Researcher: The target is a DUF2187 domain-containing protein from Lactobacillales, possibly just one domain of it, and the binder is a nanobody.

Target sequence: MVRVFDYEKWQFKKIRVFLNDGTSTVGELLSIDDVADNDVDDALVLDVDGNPNIGRPIYQKDIKSIELAD

Starting nanobody: QVQLVESGGGLVQAGDSLRLSCAASGRTRSTNPMGWFRQALGKEREFVAVIYRLGGKAYYTDSVKGRFTISRDNAKNTVYLQMNSLKPEDTAVYYCARPRGLSAWLLNDPNGYYYWGQGTQVTVSS

Here is the predicted structure of the unmutated complex.
């Protein structure tokens, strides 16, 4: 199981996130969100759109693994 | 739960400086950005500046670039907005805010922000 807060050192790096459903996504890690700030889970917030003004959450429970992409 | 409390507003003359503070209370591990919006009388809330917790990366709306500086003291869990060369157009209620990861958010859109302070009035006379 991945713990998203172990990856703070990769903030503003391009990462690849492999999901439990067998898909993956690539984006710049913008920030990490604490479950205390939401009702879902700890989350990575990524720029997957090529627009750093847009952050999209990926929840820890859905993540299989994470690696640097660049 | 996070609470945000702004301070440092006041009445000043054009050309003066003010420093706003936003103290965040409550425990959070989040590295989401924290920033400032403002709302002038009769207008919509608009983006002013935002800073990320890690790395200190900051973004500003064009009308304040070169005059305003956002900074962060992580030990105090506090964000500051240093406002120099103030103009009557800067008159507004200034709100501290931060987004959350529940849904997609935009840095410059107030609808992407979940936590808000009560606001602090800044009035700049000509």
């Amino acid at each position: 199981m991945v713990r998203v807060f172990d990856y703070e050192k990769w903030q503003f790096k391009k990462i690849r996130v492999f999901l439990n459903d067998g898909t993956s996504t690539v984006g710049e890690l913008l920030s990490i969100d604490d479950v205390a700030d939401n009702d879902v889970d700890d989350a990575l917030v990524l720029d997957v759109d090529g627009n750093p003004n847009i952050g999209r959450p990926i929840y820890q429970k859905d993540i299989k693994s994470i690696e640097l992409a660049d | 739960q996070v609470q945000l409390v702004e301070s440092g507003g006041g009445l000043v003359q054009a050309g003066d400086s003010l420093r706003l503070s936003c103290a965040a209370s409550g425990r959070t591990r989040s590295t989401n950005p924290m920033g400032w919006f403002r709302q002038a009388l009769g207008k919509e809330r608009e983006f002013v500046a935002v800073i990320y917790r890690l790395g200190g990366k900051a973004y500003y709306t064009d009308s304040v670039k070169g005059r305003f500086t956002i900074s962060r003291d992580n030990a105090k869990n506090t964000v500051y907005l240093q406002m120099n060369s103030l103009k009557p157009e800067d008159t507004a209620v200034y709100y501290c805010a931060r987004p959350r990861g529940l849904s997609a958010w935009l840095l410059n859109d107030p609808n992407g922000y979940y936590y808000w302070g009560q606001g602090t009035q800044v009035t700049v006379s000509s």

What does the site look like?

Modeller: It has an acidic stretch including Asp33, Asp34, Asp37 and Asp39, a nonpolar patch at Phe12 and Leu30, and a loop from Pro52 to Gly55. The nanobody's CDR1 lies along the acidic stretch, CDR2 covers the patch, and CDR3 reaches both the acids and the loop. Numbering is sequential along each chain, not an antibody scheme. All structures and changes in binding here come from computation, not laboratory measurement.

Researcher: The first variant combines S30G, P33N and Y52F. Binder Ser30 hydrogen-bonds to target Asp33, Asp37 and the Asp34 backbone, Pro33 has no stable contact, and Tyr52 rests on the nonpolar patch. What happens?

Modeller: Predicted affinity falls sharply, and no reliable pose emerges. Losing the serine's hydrogen bonds may contribute, but the three mutations can't be separated.

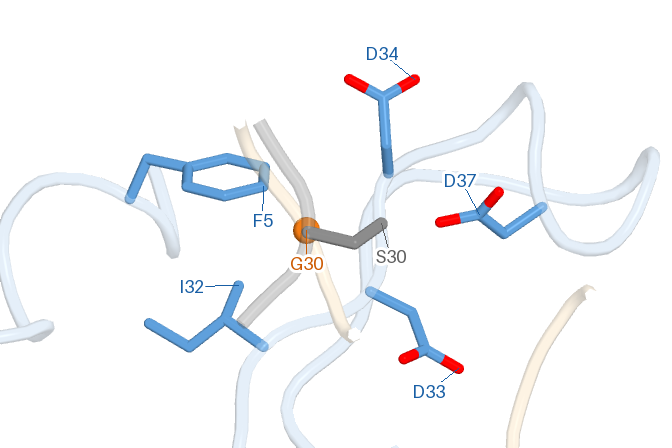
S30G near target Asp33, Asp34 and Asp37, with the old side chain gray, the new one orange and target residues blue. Only one of the repeated predictions is pictured each time, with dashes for its possible hydrogen bonds; a bond that most other predictions lack is treated as absent in the text.

Researcher: What about S103G in CDR3? That serine only grazes target Gly55 and Pro57.

Modeller: Predicted affinity is essentially unchanged, so the mutation isn't kept. Glycine brushes the same residues and target Tyr59, suggesting that the serine side chain adds little here.

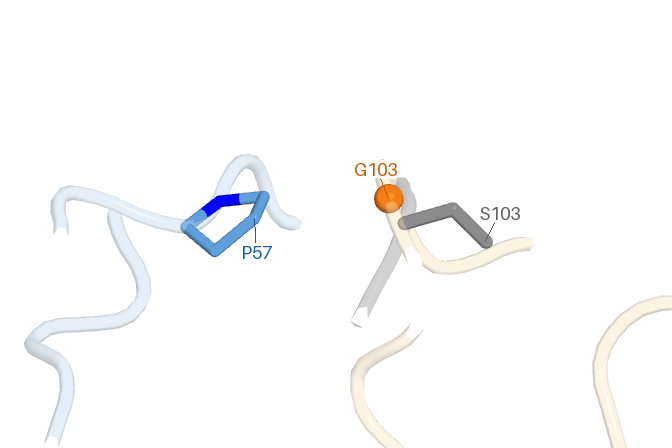
S103G beside target Pro57.

Researcher: And T28N with L107H? Binder Thr28 hydrogen-bonds to target Asp37, while Leu107 lies against target Asn53 and pairs with its backbone.

Modeller: Predicted affinity holds about level, and the starting design stays. Asn28 has no lasting contact, while His107 hydrogen-bonds to Asn53. Binder Arg27 gains a salt bridge to target Asp34, but backbone hydrogen bonds disappear elsewhere, so gains and losses may cancel.

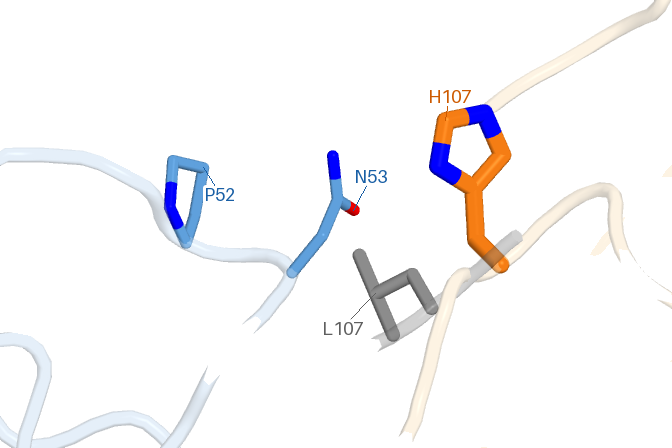
L107H beside target Pro52 and Asn53.

Researcher: S30M on its own replaces the serine bonded to target Asp33, Asp34 and Asp37. How does it fare?

Modeller: Predicted affinity falls, and the nanobody can't be placed with confidence. Methionine has no hydroxyl to offer the aspartates and may be too long for the space.

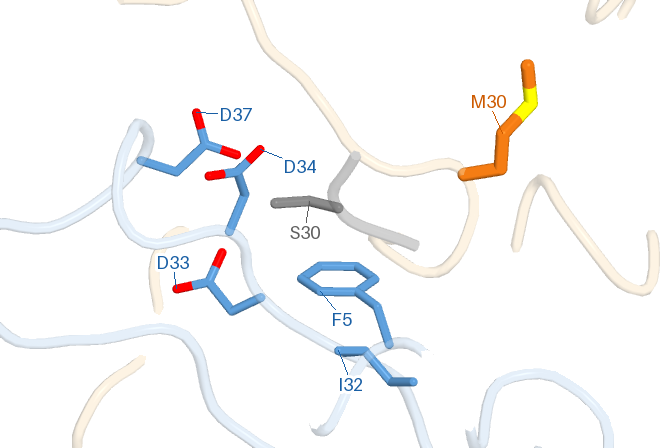
S30M laid onto the earlier design's pose, near target Asp33, Asp34 and Asp37.

Researcher: And S30H, at that same position among the aspartates?

Modeller: Here too predicted affinity falls, with no dependable pose. Histidine can form hydrogen bonds, so polarity alone seems insufficient. A small hydroxyl probably fits this spot better than either larger side chain.

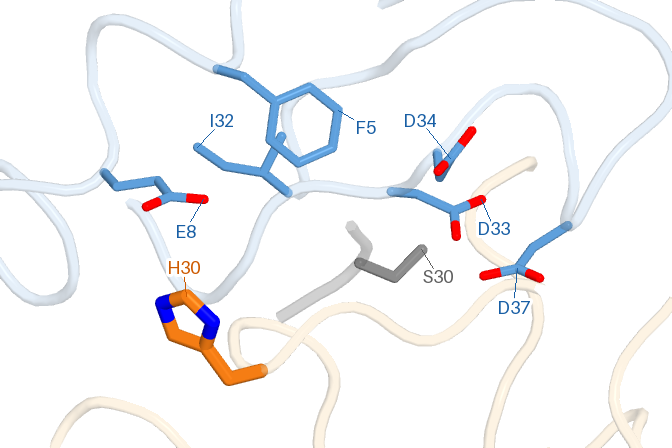
S30H laid onto the earlier design's pose, near target Phe5, Asp33, Asp34 and Asp37.

Researcher: Binder Asn32 hydrogen-bonds to target Asp33. What does N32D do?

Modeller: It brings a steep fall in predicted affinity and leaves the pose uncertain. Aspartate has nearly the same shape, but swaps a hydrogen-bond donor for a negative charge, which Asp33 probably repels.

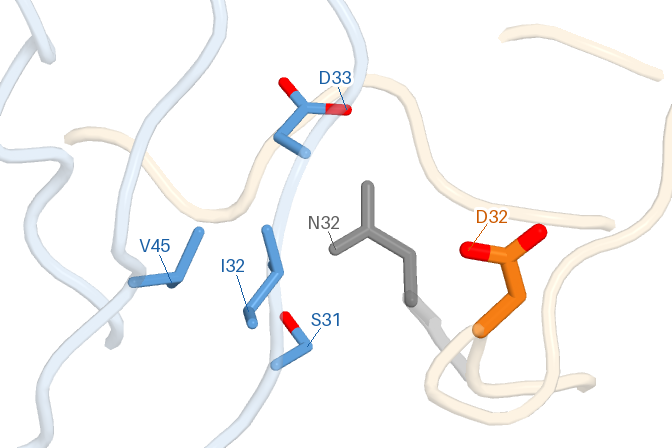
N32D near target Ser31, Ile32, Asp33 and Val45.

Researcher: G101A changes a CDR3 glycine whose backbone bonds to target Asp33 and Tyr59. What follows?

Modeller: Predicted affinity rises, making this the best design so far. Alanine keeps both backbone bonds and also sits against Asp33. Its methyl group likely fills a small gap and may stiffen the loop. Elsewhere, the binder's own Tyr59 comes to rest on target Pro52.

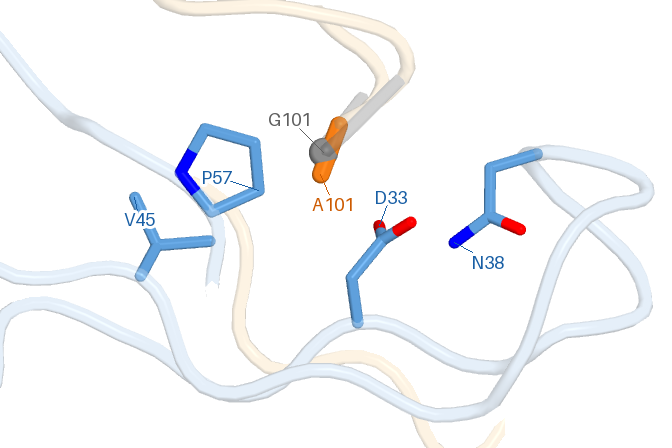
G101A among target Asp33, Asn38, Val45 and Pro57.

Researcher: On top of that come G55E and K57R in CDR2. Binder Gly55 skims target Phe12, while Lys57 lies against that ring and forms a salt bridge with target Glu28.

Modeller: The pair is kept, as predicted affinity rises. Glu55 nestles against target Gln11 and Phe12, and its backbone bonds to Gln11, though binder Thr31 loses a bond there. Arg57 preserves the lysine's contacts. Fuller coverage around Phe12 may explain the gain, but neither mutation is tested alone.

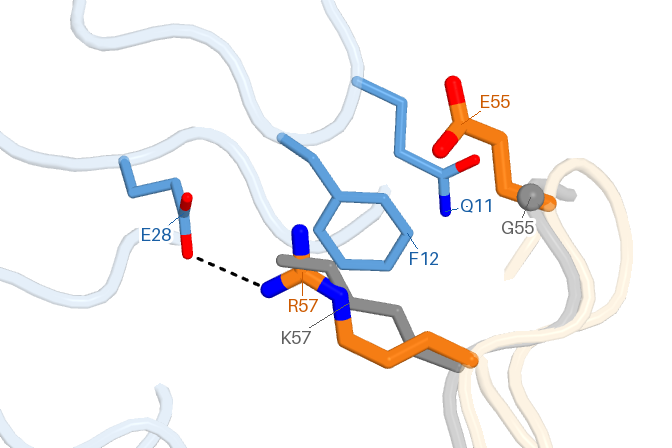
K57R and G55E with target Gln11, Phe12 and Glu28.

Researcher: What about L54S, G112S and Y114R together? Binder Leu54 touches target Glu8 and Gln11, and the other two have no consistent partner on the target.

Modeller: Predicted affinity rises, and all three carry forward. Ser54 hydrogen-bonds to Gln11, and Ser112 remains uninvolved. Arg114 forms a salt bridge with target Asp39 and bonds to the backbone of Ala36 and Asp37. CDR1 shifts too: Arg27 pairs with target Asp34 and Asp37, while Thr28, Arg29 and Ser30 give up hydrogen bonds. More positive charge on the acidic stretch plausibly helps, though the result belongs to the trio.

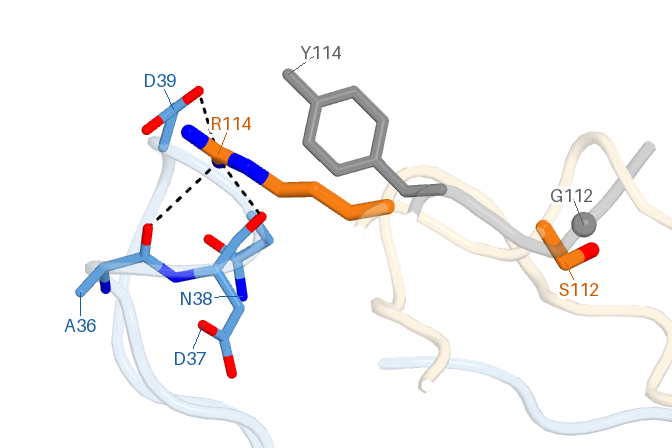
Y114R and G112S with target Ala36, Asp37, Asn38 and Asp39.

Researcher: S103G comes up again in this updated design, where the serine lightly touches target Arg56, Pro57 and Tyr59. What is the result?

Modeller: This time predicted affinity rises, and the variant becomes the best design so far. The Gly103 backbone hydrogen-bonds to target Tyr59. Binder Tyr52 gains a bond to the target's Pro52 backbone and Arg53 meets target Phe12, while binder Thr31 and Asn32 lose bonds. Glycine's flexibility may pay off only alongside the intervening mutations, so a neutral result need not transfer between backgrounds.

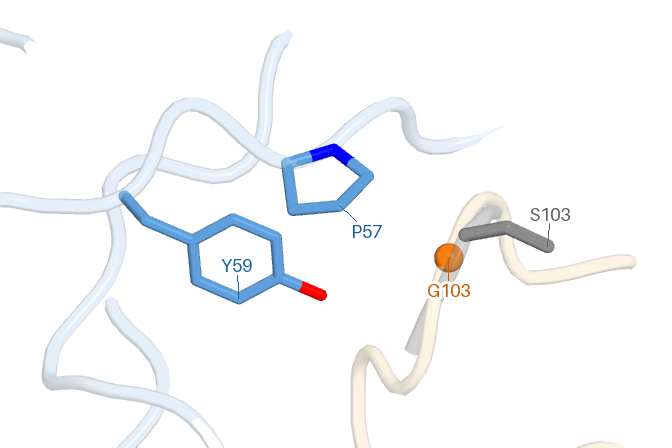
S103G beside target Pro57 and Tyr59.

Researcher: Binder Arg98 forms a salt bridge with target Asp37. How does R98A compare?

Modeller: Predicted affinity falls a long way. Ala98 makes no regular contact, and binder Arg27 also loses its bridge to Asp37. New hydrogen bonds elsewhere apparently can't replace positive charge around that aspartate.

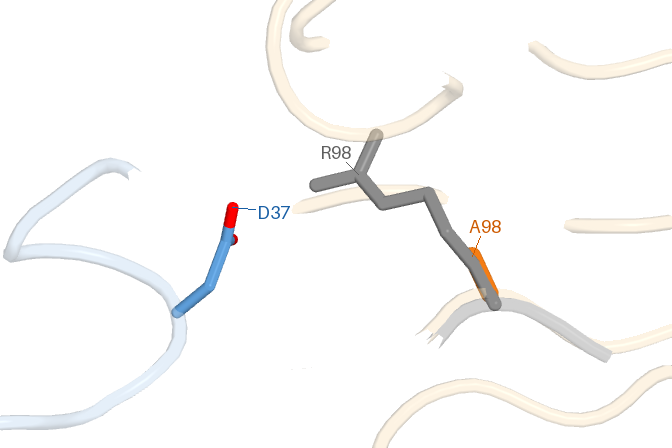
R98A with target Asp37.

Researcher: Another variant combines N32V, Y52K and R53M. Binder Asn32 now just brushes target Ser31 and Ile32. Tyr52 covers the nonpolar patch and bonds to target Pro52, and Arg53 bonds to target Gln11 and leans on Phe12.

Modeller: There is a large fall in predicted affinity, with no trustworthy pose to inspect. Putting a charge in place of an aromatic ring on the nonpolar patch could be costly, but any of the three might be responsible.

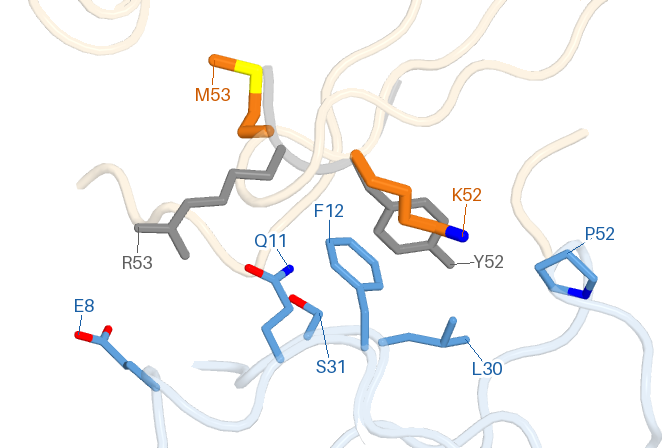
Y52K and R53M laid onto the earlier design's pose, near target Gln11, Phe12, Leu30 and Pro52.

Researcher: And R114E? That arginine engages target Ala36, Asp37 and Asp39.

Modeller: Predicted affinity falls heavily. Glu114 hardly reaches Asp37, and binder Arg27 loses its salt bridges. The acidic stretch probably repels glutamate, which fits the earlier gain when arginine arrives here in place of tyrosine.

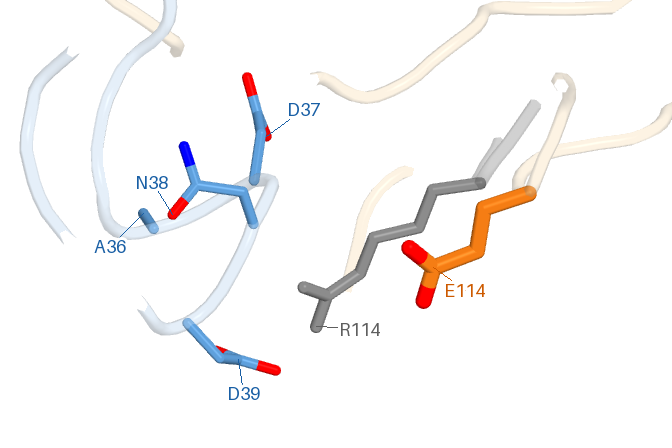
R114E with target Ala36, Asp37, Asn38 and Asp39.

Researcher: What does Y59W do? This is the binder's Tyr59, which rests on target Pro52.

Modeller: Predicted affinity scarcely moves, so tyrosine stays. Tryptophan sits on the same proline, suggesting that either ring serves and extra size adds little.

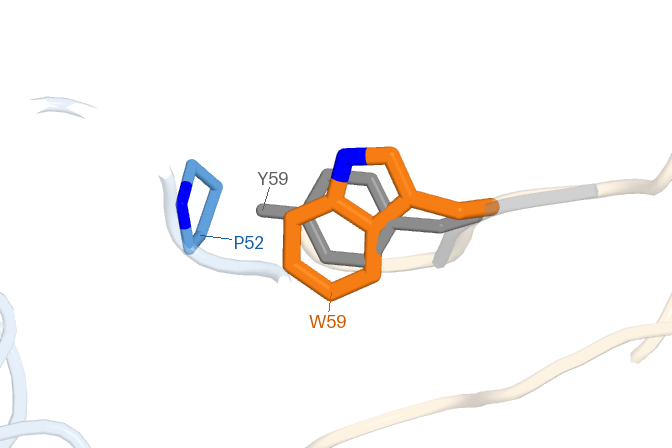
Y59W beside target Pro52.

Researcher: Binder Tyr115 lies against target Asp37 and hydrogen-bonds to it. What about Y115M?

Modeller: With methionine, predicted affinity falls. It has no persistent contact, and binder Arg27 loses its salt bridges, although Arg29 gains one with target Asp42. The tyrosine's ring and hydroxyl probably help enclose Asp37.

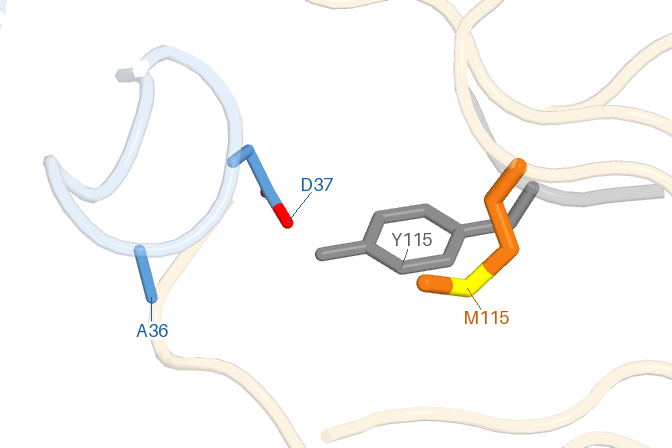
Y115M near target Ala36 and Asp37.

Researcher: Now take R27H, G103R and L107V. Binder Arg27 pairs with target Asp34 and Asp37 and touches Ala36. The Gly103 and Leu107 backbones bond to target Tyr59 and Asn53, respectively.

Modeller: Predicted affinity falls steeply. His27 loses its hold on the target, and Arg103 only skims the surface, without the bond to Tyr59. Val107 retains backbone pairing with Asn53. That points toward the first two mutations, although this variant isolates neither.

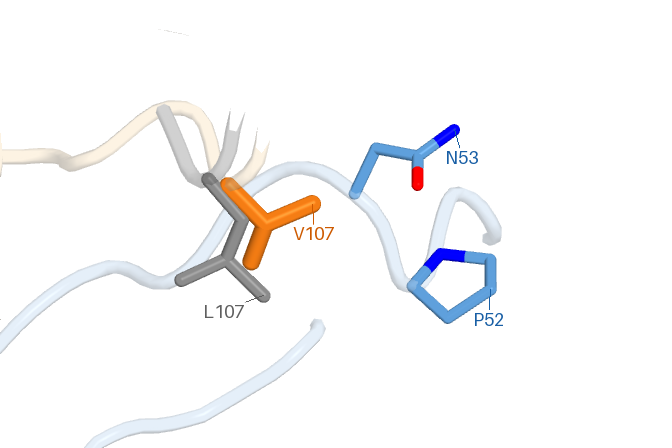
L107V beside target Pro52 and Asn53.

Researcher: And P33S? Binder Pro33 makes glancing contact with target Ser31.

Modeller: Predicted affinity falls markedly, and the proline's slight contact doesn't explain so large a loss. Ser33 has no stable partner. Binder Asn32 gains hydrogen bonds, while Arg27 and Arg29 lose salt bridges to target Asp37 and Glu8, respectively. Proline may hold CDR1 in shape, which would also fit the fall in the variant containing P33N.

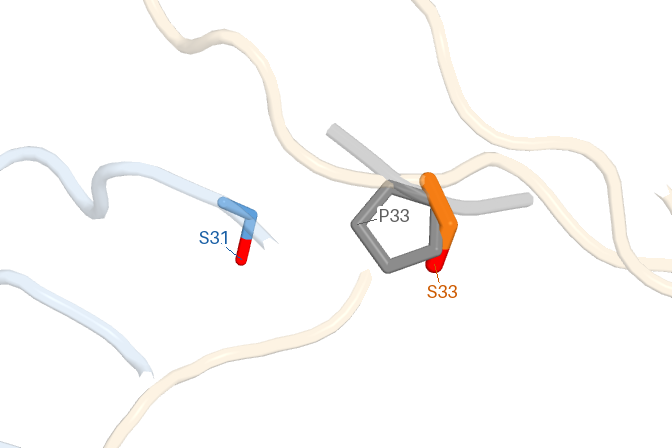
P33S near target Ser31.

Researcher: Which design is best overall?

Modeller: The one carrying L54S, G55E, K57R, G101A, S103G, G112S and Y114R. Its predicted affinity is far above the starting design's, and its interface is modelled with confidence.

Final sequence: QVQLVESGGGLVQAGDSLRLSCAASGRTRSTNPMGWFRQALGKEREFVAVIYRSEGRAYYTDSVKGRFTISRDNAKNTVYLQMNSLKPEDTAVYYCARPRALGAWLLNDPNSYRYWGQGTQVTVSS

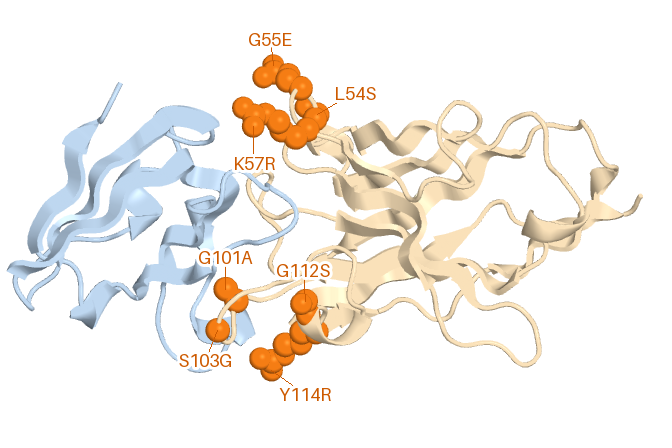
The whole final complex, with the target pale blue, the binder pale orange and side chains that differ from the start as orange spheres.

Researcher: So what does this target want from a binder?

Modeller: The predictions favor positive charges and hydrogen-bond donors around the acidic stretch, especially target Asp37, where binder Arg27, Arg98, Arg114 and Tyr115 converge. Single mutations support the last three.

At target Phe12, the favored design offers the ring of Tyr52 and the long side chains of Arg53 and Arg57, though these are only ever changed in combinations. Either tyrosine or tryptophan at binder position 59 covers target Pro52.

In CDR3, the predictions prefer small residues, Ala101 and, in the later background, Gly103, whose backbones bond to target Tyr59. Binder Trp105, which is never varied, and Leu107 pair with the backbone of the target's loop.

They disfavor acidic residues at binder positions 32 and 114, bulk at position 30, removing the side chains that hold Asp37, and replacing Pro33, which seems to matter despite scarcely meeting the target.